Mutating a nanobody against a Mucilaginibacter DUF4844 protein

The target is a DUF4844 domain-containing protein from Mucilaginibacter, or possibly one domain of it: MKKLFIIILLFAAGISNKTFAQGDNAQARQQLHSFKIKAKLNPETGEVNYRGLSKPELQPKLNSLLNVVADDFIKISGDGVSSDKFEDYVRIGLTRFGPYYADLDLEDKKRICAYFTELMEDVNLESPDAILTNWINGYDPAVK

The starting binder is a 112-residue nanobody: EVQLVESGGGLVQAGGSLRLSCVASGITLSDNVFAWYRQPPGNERDWVATIVPDLKDDADSVKGRFTVSRDNAKNTLYLQMNSLEPEDTATYYCWDFNNNIWGQGTLVTVSS

The predicted pose of the binder on its target:
Amino acid sequence: MKKLFIIILLFAAGISNKTFAQGDNAQARQQLHSFKIKAKLNPETGEVNYRGLSKPELQPKLNSLLNVVADDFIKISGDGVSSDKFEDYVRIGLTRFGPYYADLDLEDKKRICAYFTELMEDVNLESPDAILTNWINGYDPAVK
Amino acid sequence: EVQLVESGGGLVQAGGSLRLSCVASGITLSDNVFAWYRQPPGNERDWVATIVPDLKDDADSVKGRFTVSRDNAKNTLYLQMNSLEPEDTATYYCWDFNNNIWGQGTLVTVSS
Repeated sequence: MKKLFIIILLFAAGISNKTFAQGDNAQARQQLHSFKIKAKLNPETGEVNYRGLSKPELQPKLNSLLNVVADDFIKISGDGVSSDKFEDYVRIGLTRFGPYYADLDLEDKKRICAYFTELMEDVNLESPDAILTNWINGYDPAVK
Repeated sequence: EVQLVESGGGLVQAGGSLRLSCVASGITLSDNVFAWYRQPPGNERDWVATIVPDLKDDADSVKGRFTVSRDNAKNTLYLQMNSLEPEDTATYYCWDFNNNIWGQGTLVTVSS
């Protein structure tokens, strides 16, 4: 009787979708700093087979927008910060790309999403796939 | 049906203030991500500010001068614009990230 009651309560309590950044706070900040240093959105070969941006002249601007997200993550990083907080910064970061959305093809959008996944991994969190999928399928503001 | 309607634009002198409104219908504001963009005459649309349920951020060009906020009871998003400069002249648009809906825009003209 008591064991069954405890099991039922544990299952009910265990349906929360919240996760938290875990592990060494110094390691997470070092990984985020390394993210900012590397050149992003250039042609790549190997496992990541990316041809580069459809409009290569946007690379410095879009790279800087990704670096702003890393800076936001550094600012809030620490033990016990919820995934909801990091995901809010992902949403904000994606909105910064709005002016360039029409200039991004599907391969560009997928590569940008992979960088957001890397940022979440740098803070020991899962990829925010629902947010990223919504952005890829988003409205093109330049087509009004 | 989801709609966003911007208002509050107009002509203002440099150094002045203006408050833009974006009234949402068919959605609940409290959980959605909203952003303001602006399109200066003859230029591309620029990001201005974003608000999420518990957080907000804005572009460096407007930092400290513009404040995004929302009133969930009125289902209205606001952009408070202070210390306006001629470079702030643009059509301002609100956008709902969650539903991918744009407003029609409201024109702000800042005279020198």

The site is mostly helical, comprising a target stretch from D88 to Y101, then N134 and W135, with G138 and Y139 in a loop. The nanobody's CDR2 lies over the D88 to I92 end, its framework residues Y37 and W47 meet the region from T95 to P99, and CDR3 reaches toward W135 and the loop. Numbering is sequential along each chain and follows no antibody scheme.

Every structure and binding effect here is a prediction, and nothing has been measured. Each step mutates the parent, meaning the best design so far, and is compared with it. Mutations are always in the binder.

Step 1. D31→K reverses a charge in CDR1, where the aspartate has no lasting contact with the target. Computed binding goes down, and the parent stays. The lysine finds no partner either, so the contacts do not explain the loss.

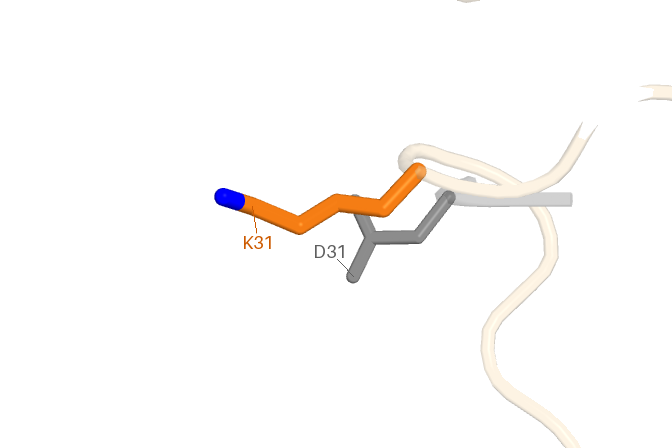
D31→K, with no target residue near enough to draw; close-ups show the old side chain in gray, the new one in orange and target residues in blue. Each close-up shows one of several predicted models, with close polar atoms joined by dashes; a bond that most other predictions lack is treated as absent in the text.

Step 2. D57→V replaces a CDR2 aspartate that rests against the target's I92 and forms a salt bridge with its R96, while lying near the like-charged D72. Computed binding is about level, so D57 remains. Valine keeps only the I92 contact. Losing the salt bridge may be offset by relief from the repulsion.

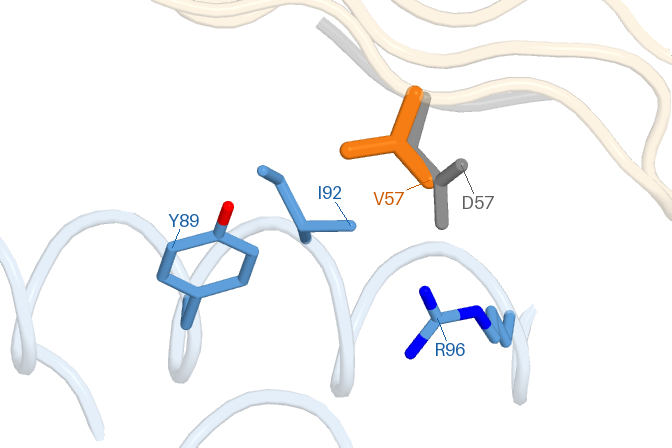
D57→V with target residues Y89, I92 and R96.

Step 3. P53→V changes a CDR2 proline that makes no steady contact with the target. The mutation is computed to be strongly unfavorable and is dropped. The variant cannot be placed reliably on the target, leaving no contacts to interpret. A branched hydrophobic side chain may suit this spot near the target's acidic D88 poorly.

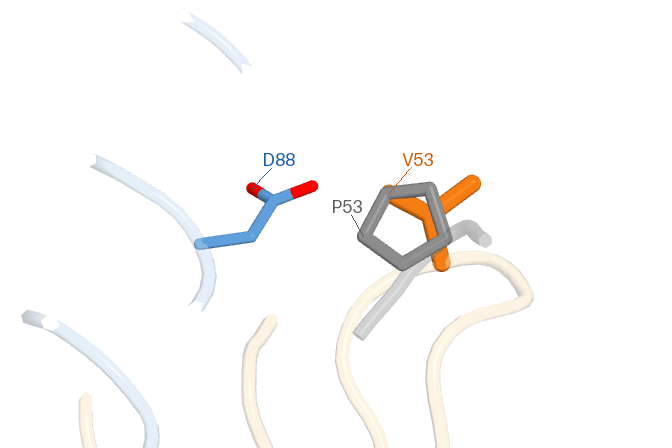
P53→V beside the target's D88.

Step 4. D57→Q comes with F97→L. D57 pairs with the target's R96 and touches I92, while F97 in CDR3 lies against L94, T95 and W135, its backbone hydrogen-bonded to N134. Computed binding falls sharply, and the pair is discarded. Q57 retains I92 and hydrogen-bonds to R96. L97 keeps the backbone bond but trades the ring's hydrophobic contacts for one with R91. That lost packing is a plausible cost, though the two effects are not separated.

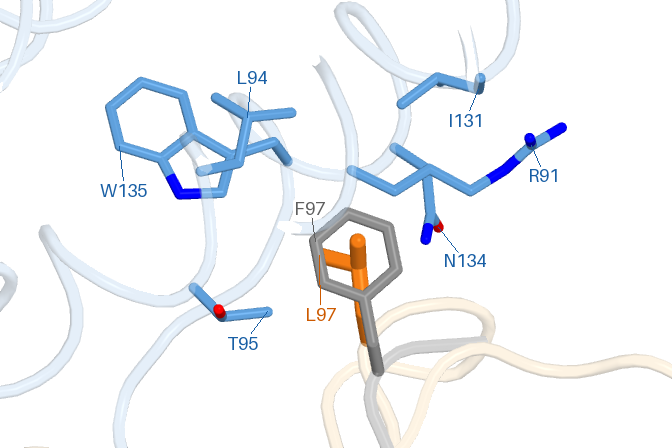
F97→L among target residues R91, L94, T95, I131, N134 and W135.

Step 5. A35→L enlarges a CDR1 residue that sits against the target's T95, and N100→E charges a CDR3 residue that touches G138 and Y139 and hydrogen-bonds to the Y139 backbone. Together they are computed to be highly unfavorable, and neither is kept. The nanobody adopts a different pose, with L35 only grazing T95 and R96, and E100 near the target's acidic D140. Crowding, repulsion or both could be responsible.

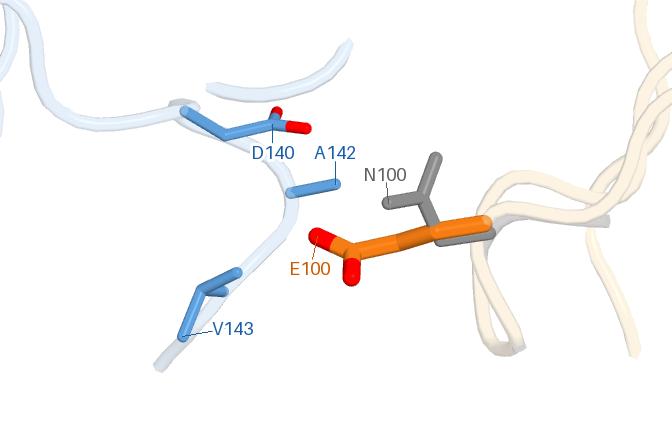
N100→E with target residues D140, A142 and V143, the earlier binder superposed on the variant.

Step 6. D57→A removes the aspartate that lies by the target's I92, R96 and D72, and N100→K replaces the asparagine on the G138 and Y139 loop. Computed binding goes up, and this double mutant becomes the parent. A57 touches just I92 and K100 just G138, so the gain comes despite a lost salt bridge and hydrogen bond. A more positive binder may suit the nearby target acids, D72 and D140, but neither mutation can be credited alone.

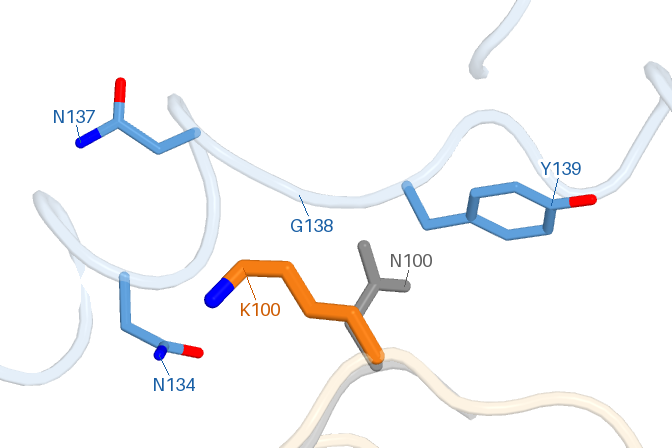
N100→K with target residues N134, N137, G138 and Y139.

Step 7. V52→Y puts an aromatic ring in CDR2 where valine nestles against the target's D88 and I92. Computed binding drops steeply, so valine stays. No dependable complex is predicted. The valine is already close to the helix, and a tyrosine probably has no room there.

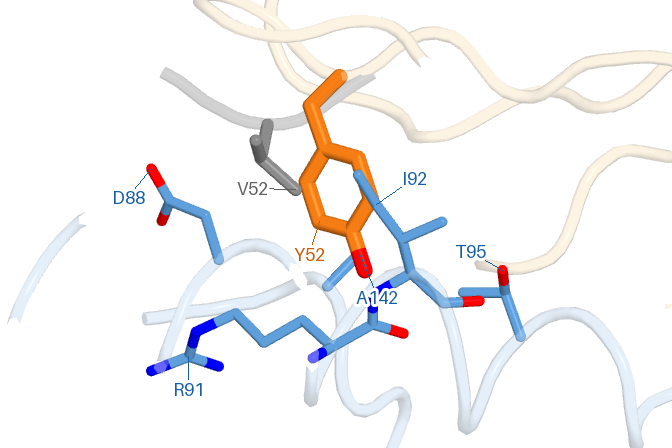
V52→Y with target residues D88, R91, I92, T95 and A142.

Step 8. F97→L, on its own, replaces the ring that contacts the target's L94, T95 and W135. This is computed to be unfavorable, and the parent keeps F97. Leucine only brushes R91, T95, N134 and W135. In this parent, the smaller side chain apparently fails to settle into the space the ring fills.

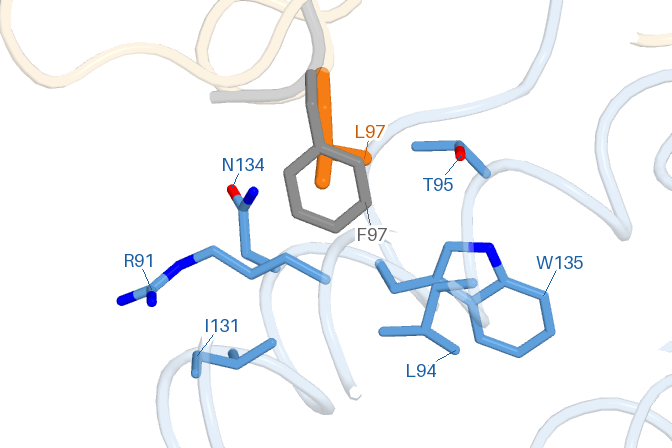
F97→L with the target's R91, L94, T95, I131, N134 and W135.

Step 9. N99→S shortens a CDR3 residue with no persistent target contact. The change is computed to be favorable and is carried forward. Serine makes no such contact either, but its neighbors shift toward the target's N134. F97 gives up T95 and leans on N134, N98 hydrogen-bonds to that residue, and K100 bonds to its backbone. The benefit seems to come indirectly, through how CDR3 sits.

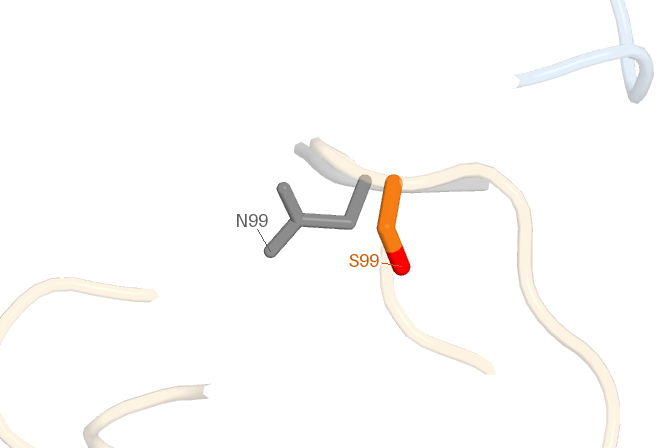
N99→S, with no target residue close enough to be shown.

Step 10. V33→Y enlarges a CDR1 residue touching the target's R91, and D54→R reverses a CDR2 charge lying near the target's D88. Computed binding goes far down, and both are dropped. The variant has no trustworthy placement. Arginine might be expected to complement D88, which makes tyrosine's bulk against the helix a suspect, but the pair does not tell us which is at fault.

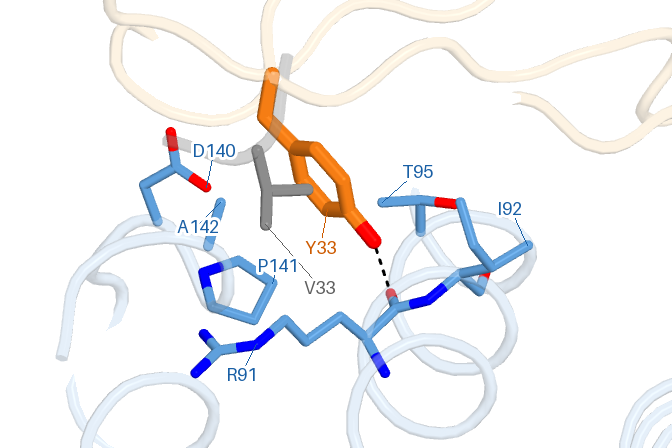
V33→Y with target residues R91, I92, T95, D140, P141 and A142.

Step 11. V33→D puts an acid in place of the valine against the target's R91. There is no appreciable change in computed binding, and V33 is retained. The aspartate keeps the contact and adds a salt bridge to R91, while the binder's A35 loses touch with T95. The new ion pair may only just repay that loss and the cost of shedding water.

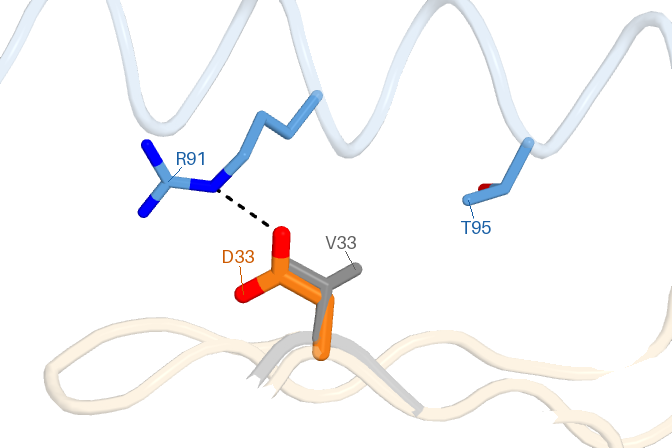
V33→D beside the target's R91 and T95.

Step 12. W95→V trims a CDR3 tryptophan that, in this parent, touches the target's Y139. The mutation is computed to be roughly neutral and is not adopted. Valine has no regular contact with the target. The binder's F97 regains T95 but leaves L94 and N134, and A35 comes off T95. The interface seems able to rearrange around the missing ring at little net cost.

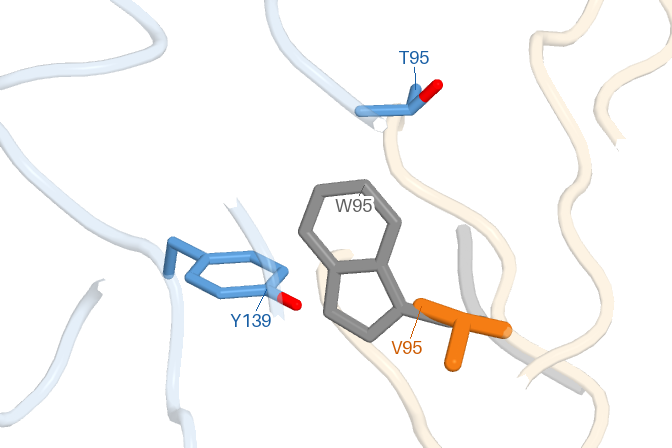
W95→V with target residues T95 and Y139.

Step 13. A57→E returns an acid to CDR2, where alanine touches only the target's I92. Computed binding holds about steady, so alanine stays. Glutamate forms a salt bridge with K75, hydrogen-bonds to Y89 and lies against Y89 and I92, but it also approaches D72. As in step 2, attraction and repulsion may cancel on this mixed-charge surface.

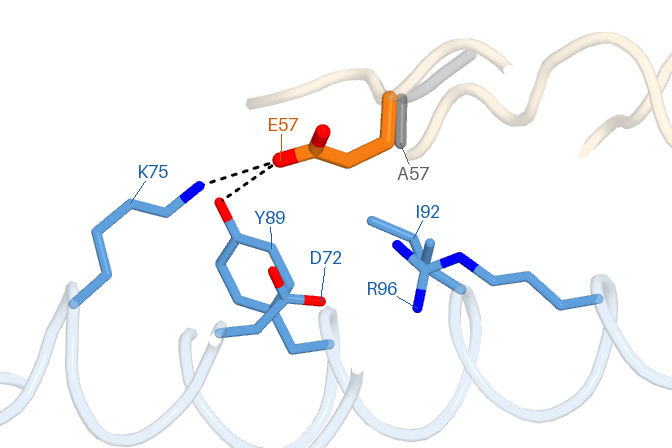
A57→E among target residues D72, K75, Y89, I92 and R96.

Step 14. T50→Y, W95→S, F97→L and N98→E are made together. T50 in CDR2 contacts the target's I92 and T95 and hydrogen-bonds to T95. W95 touches Y139, F97 lies among L94, I131, N134 and W135, and N98 bonds to N134. The set is computed to be very unfavorable and is discarded. No convincing binding mode emerges. Tyrosine could crowd the helix just as CDR3 loses its hold, but no single cause is isolated.

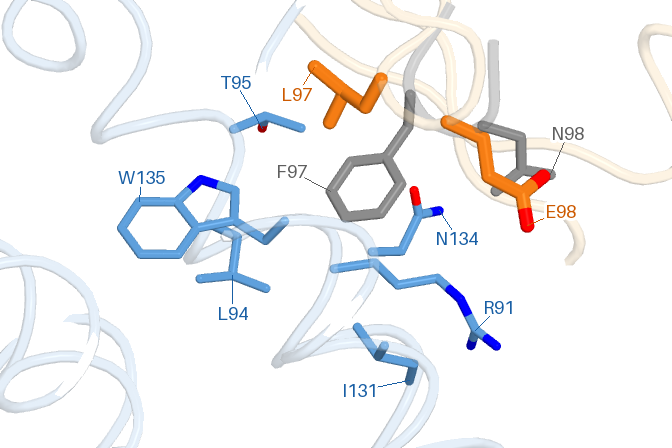
F97→L and N98→E with target residues R91, L94, T95, I131, N134 and W135, the variant overlaid on the earlier design.

Step 15. P53→K replaces a proline that now lightly grazes the target's D88. Computed binding rises, and K53 enters the parent. The lysine lies along D88 and forms a salt bridge with it. The binder's D54 is no longer close to that acid, although N98 loses its bond to N134. Charge pairing is the likely benefit. Proline itself is evidently dispensable, so the loss in step 3 more likely reflects what valine brings.

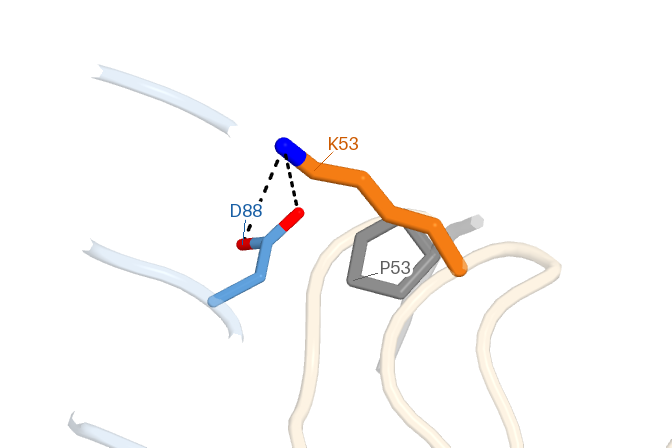
P53→K next to the target's D88.

Step 16. D31→K, F34→V, K56→T and F97→L come as a set. The first three positions have no steady target contact, and F97 rests on the target's L94 and W135. The combination is computed to be favorable, and all four pass into the parent. K31, V34 and T56 still make no regular contact, while L97 sits against R91, L94 and T95. The binder's Y37 gains packing with T95, and its W95 with G98 and Y101, though K100 loses a hydrogen bond to N134. D31→K and F97→L each lower computed binding alone in earlier parents, so context appears to matter. The interface may have reseated, but no one mutation can take the credit.

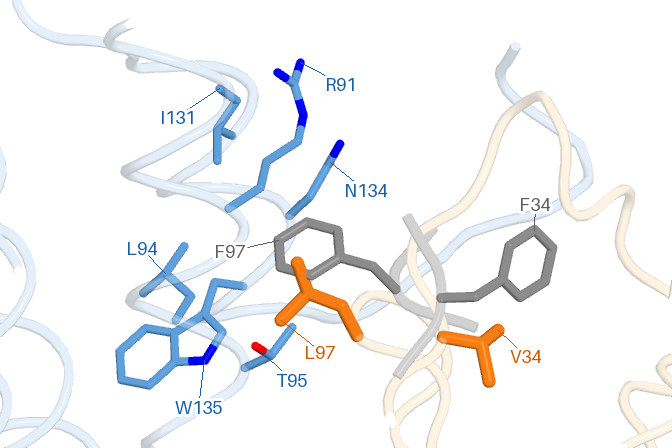
F97→L and F34→V with target residues R91, L94, T95, I131, N134 and W135.

Step 17. A35→T, V52→W, W95→H and K100→F all alter contact residues. A35 meets the target's T95, V52 touches D88, R91 and I92, and W95 covers G98 and Y101. K100 lies against Y101 and W135 and hydrogen-bonds to the backbone of N134 and W135. Computed binding goes down heavily, and the parent stands. The predicted complex is too uncertain to read. A ring at 52 echoes step 7, and phenylalanine lacks lysine's hydrogen-bonding amine, though any of the four may contribute.

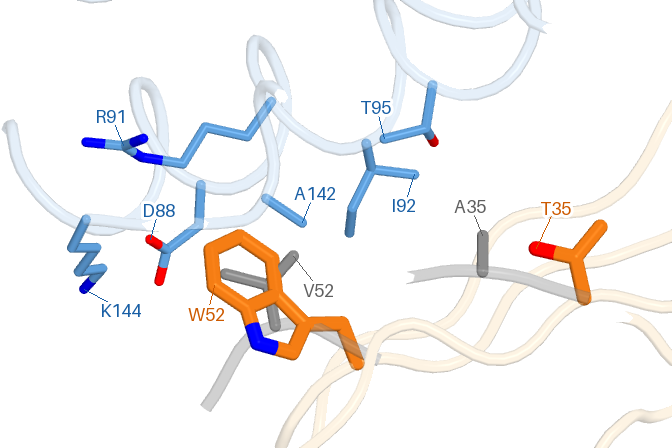
V52→W and A35→T with target residues D88, R91, I92, T95, A142 and K144.

Step 18. V33→L, L55→M, L97→A and S99→D are combined. V33 touches the target's R91, L55 in CDR2 spans D88, Y89 and I92, L97 contacts R91, L94 and T95, and S99 skims Y139. The result is computed to be markedly unfavorable, and none is kept. The nanobody has no well-defined position on the target. Alanine at 97 probably sacrifices packing, but the other mutations cannot be cleared.

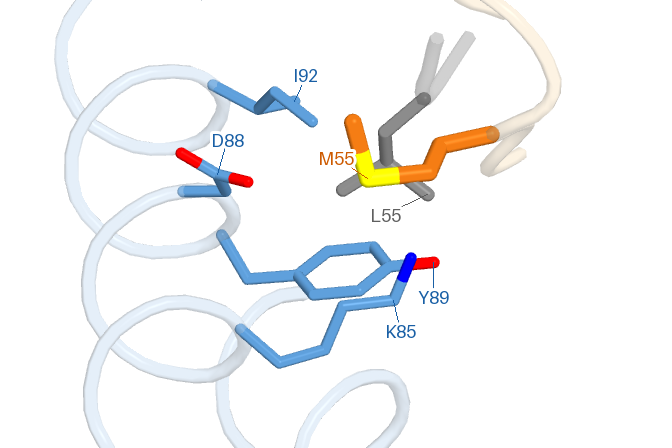
L55→M with target residues K85, D88, Y89 and I92.

The best design overall is the one from step 16: EVQLVESGGGLVQAGGSLRLSCVASGITLSKNVVAWYRQPPGNERDWVATIVKDLTADADSVKGRFTVSRDNAKNTLYLQMNSLEPEDTATYYCWDLNSKIWGQGTLVTVSS

It carries D31→K, F34→V, P53→K, K56→T, D57→A, F97→L, N99→S and N100→K. Its computed binding is far above that of the starting nanobody, and its interface is predicted with confidence.

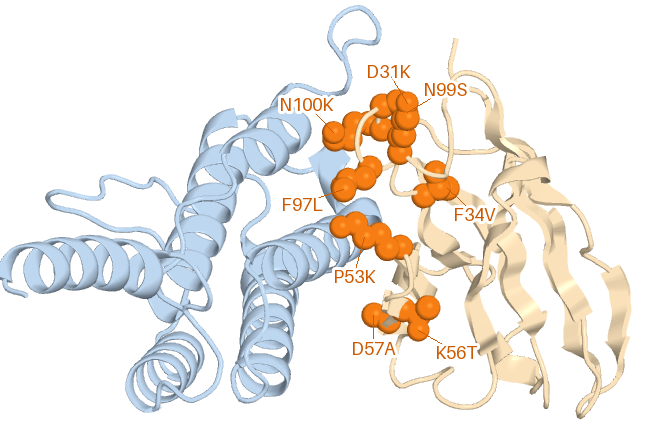
The whole final complex, with the target in pale blue, the binder in pale orange and side chains that differ from the start as orange spheres.

The predictions favor a close fit of modest side chains along the target's helix from D88 to T95. The binder's V33 meets R91, A35 meets T95, and V52 and L55 flank I92, while T50 and Y37 hydrogen-bond to T95. Framework aromatics Y37, W47 and W102 cover the stretch from T95 to P99. Large rings at binder positions 33, 50 and 52 are best avoided, as every variant carrying one loses heavily in computed binding, although only V52→Y is tested alone.

In CDR3, the predictions favor a sizable hydrophobic residue at 97 against the target's L94, phenylalanine or leucine depending on the surrounding sequence. They prefer serine to asparagine at 99, and are compatible with a lysine at 100 that reaches the backbone of N134 and W135. The binder's W95 contacts G98 and Y101 in the best design, but is replaceable in an earlier parent.

Charge is predicted to help most clearly at binder position 53, where lysine pairs with the target's D88 and valine is one to avoid. Acids at 33 and 57 form salt bridges with no computed gain, so a small nonpolar residue serves as well at either position.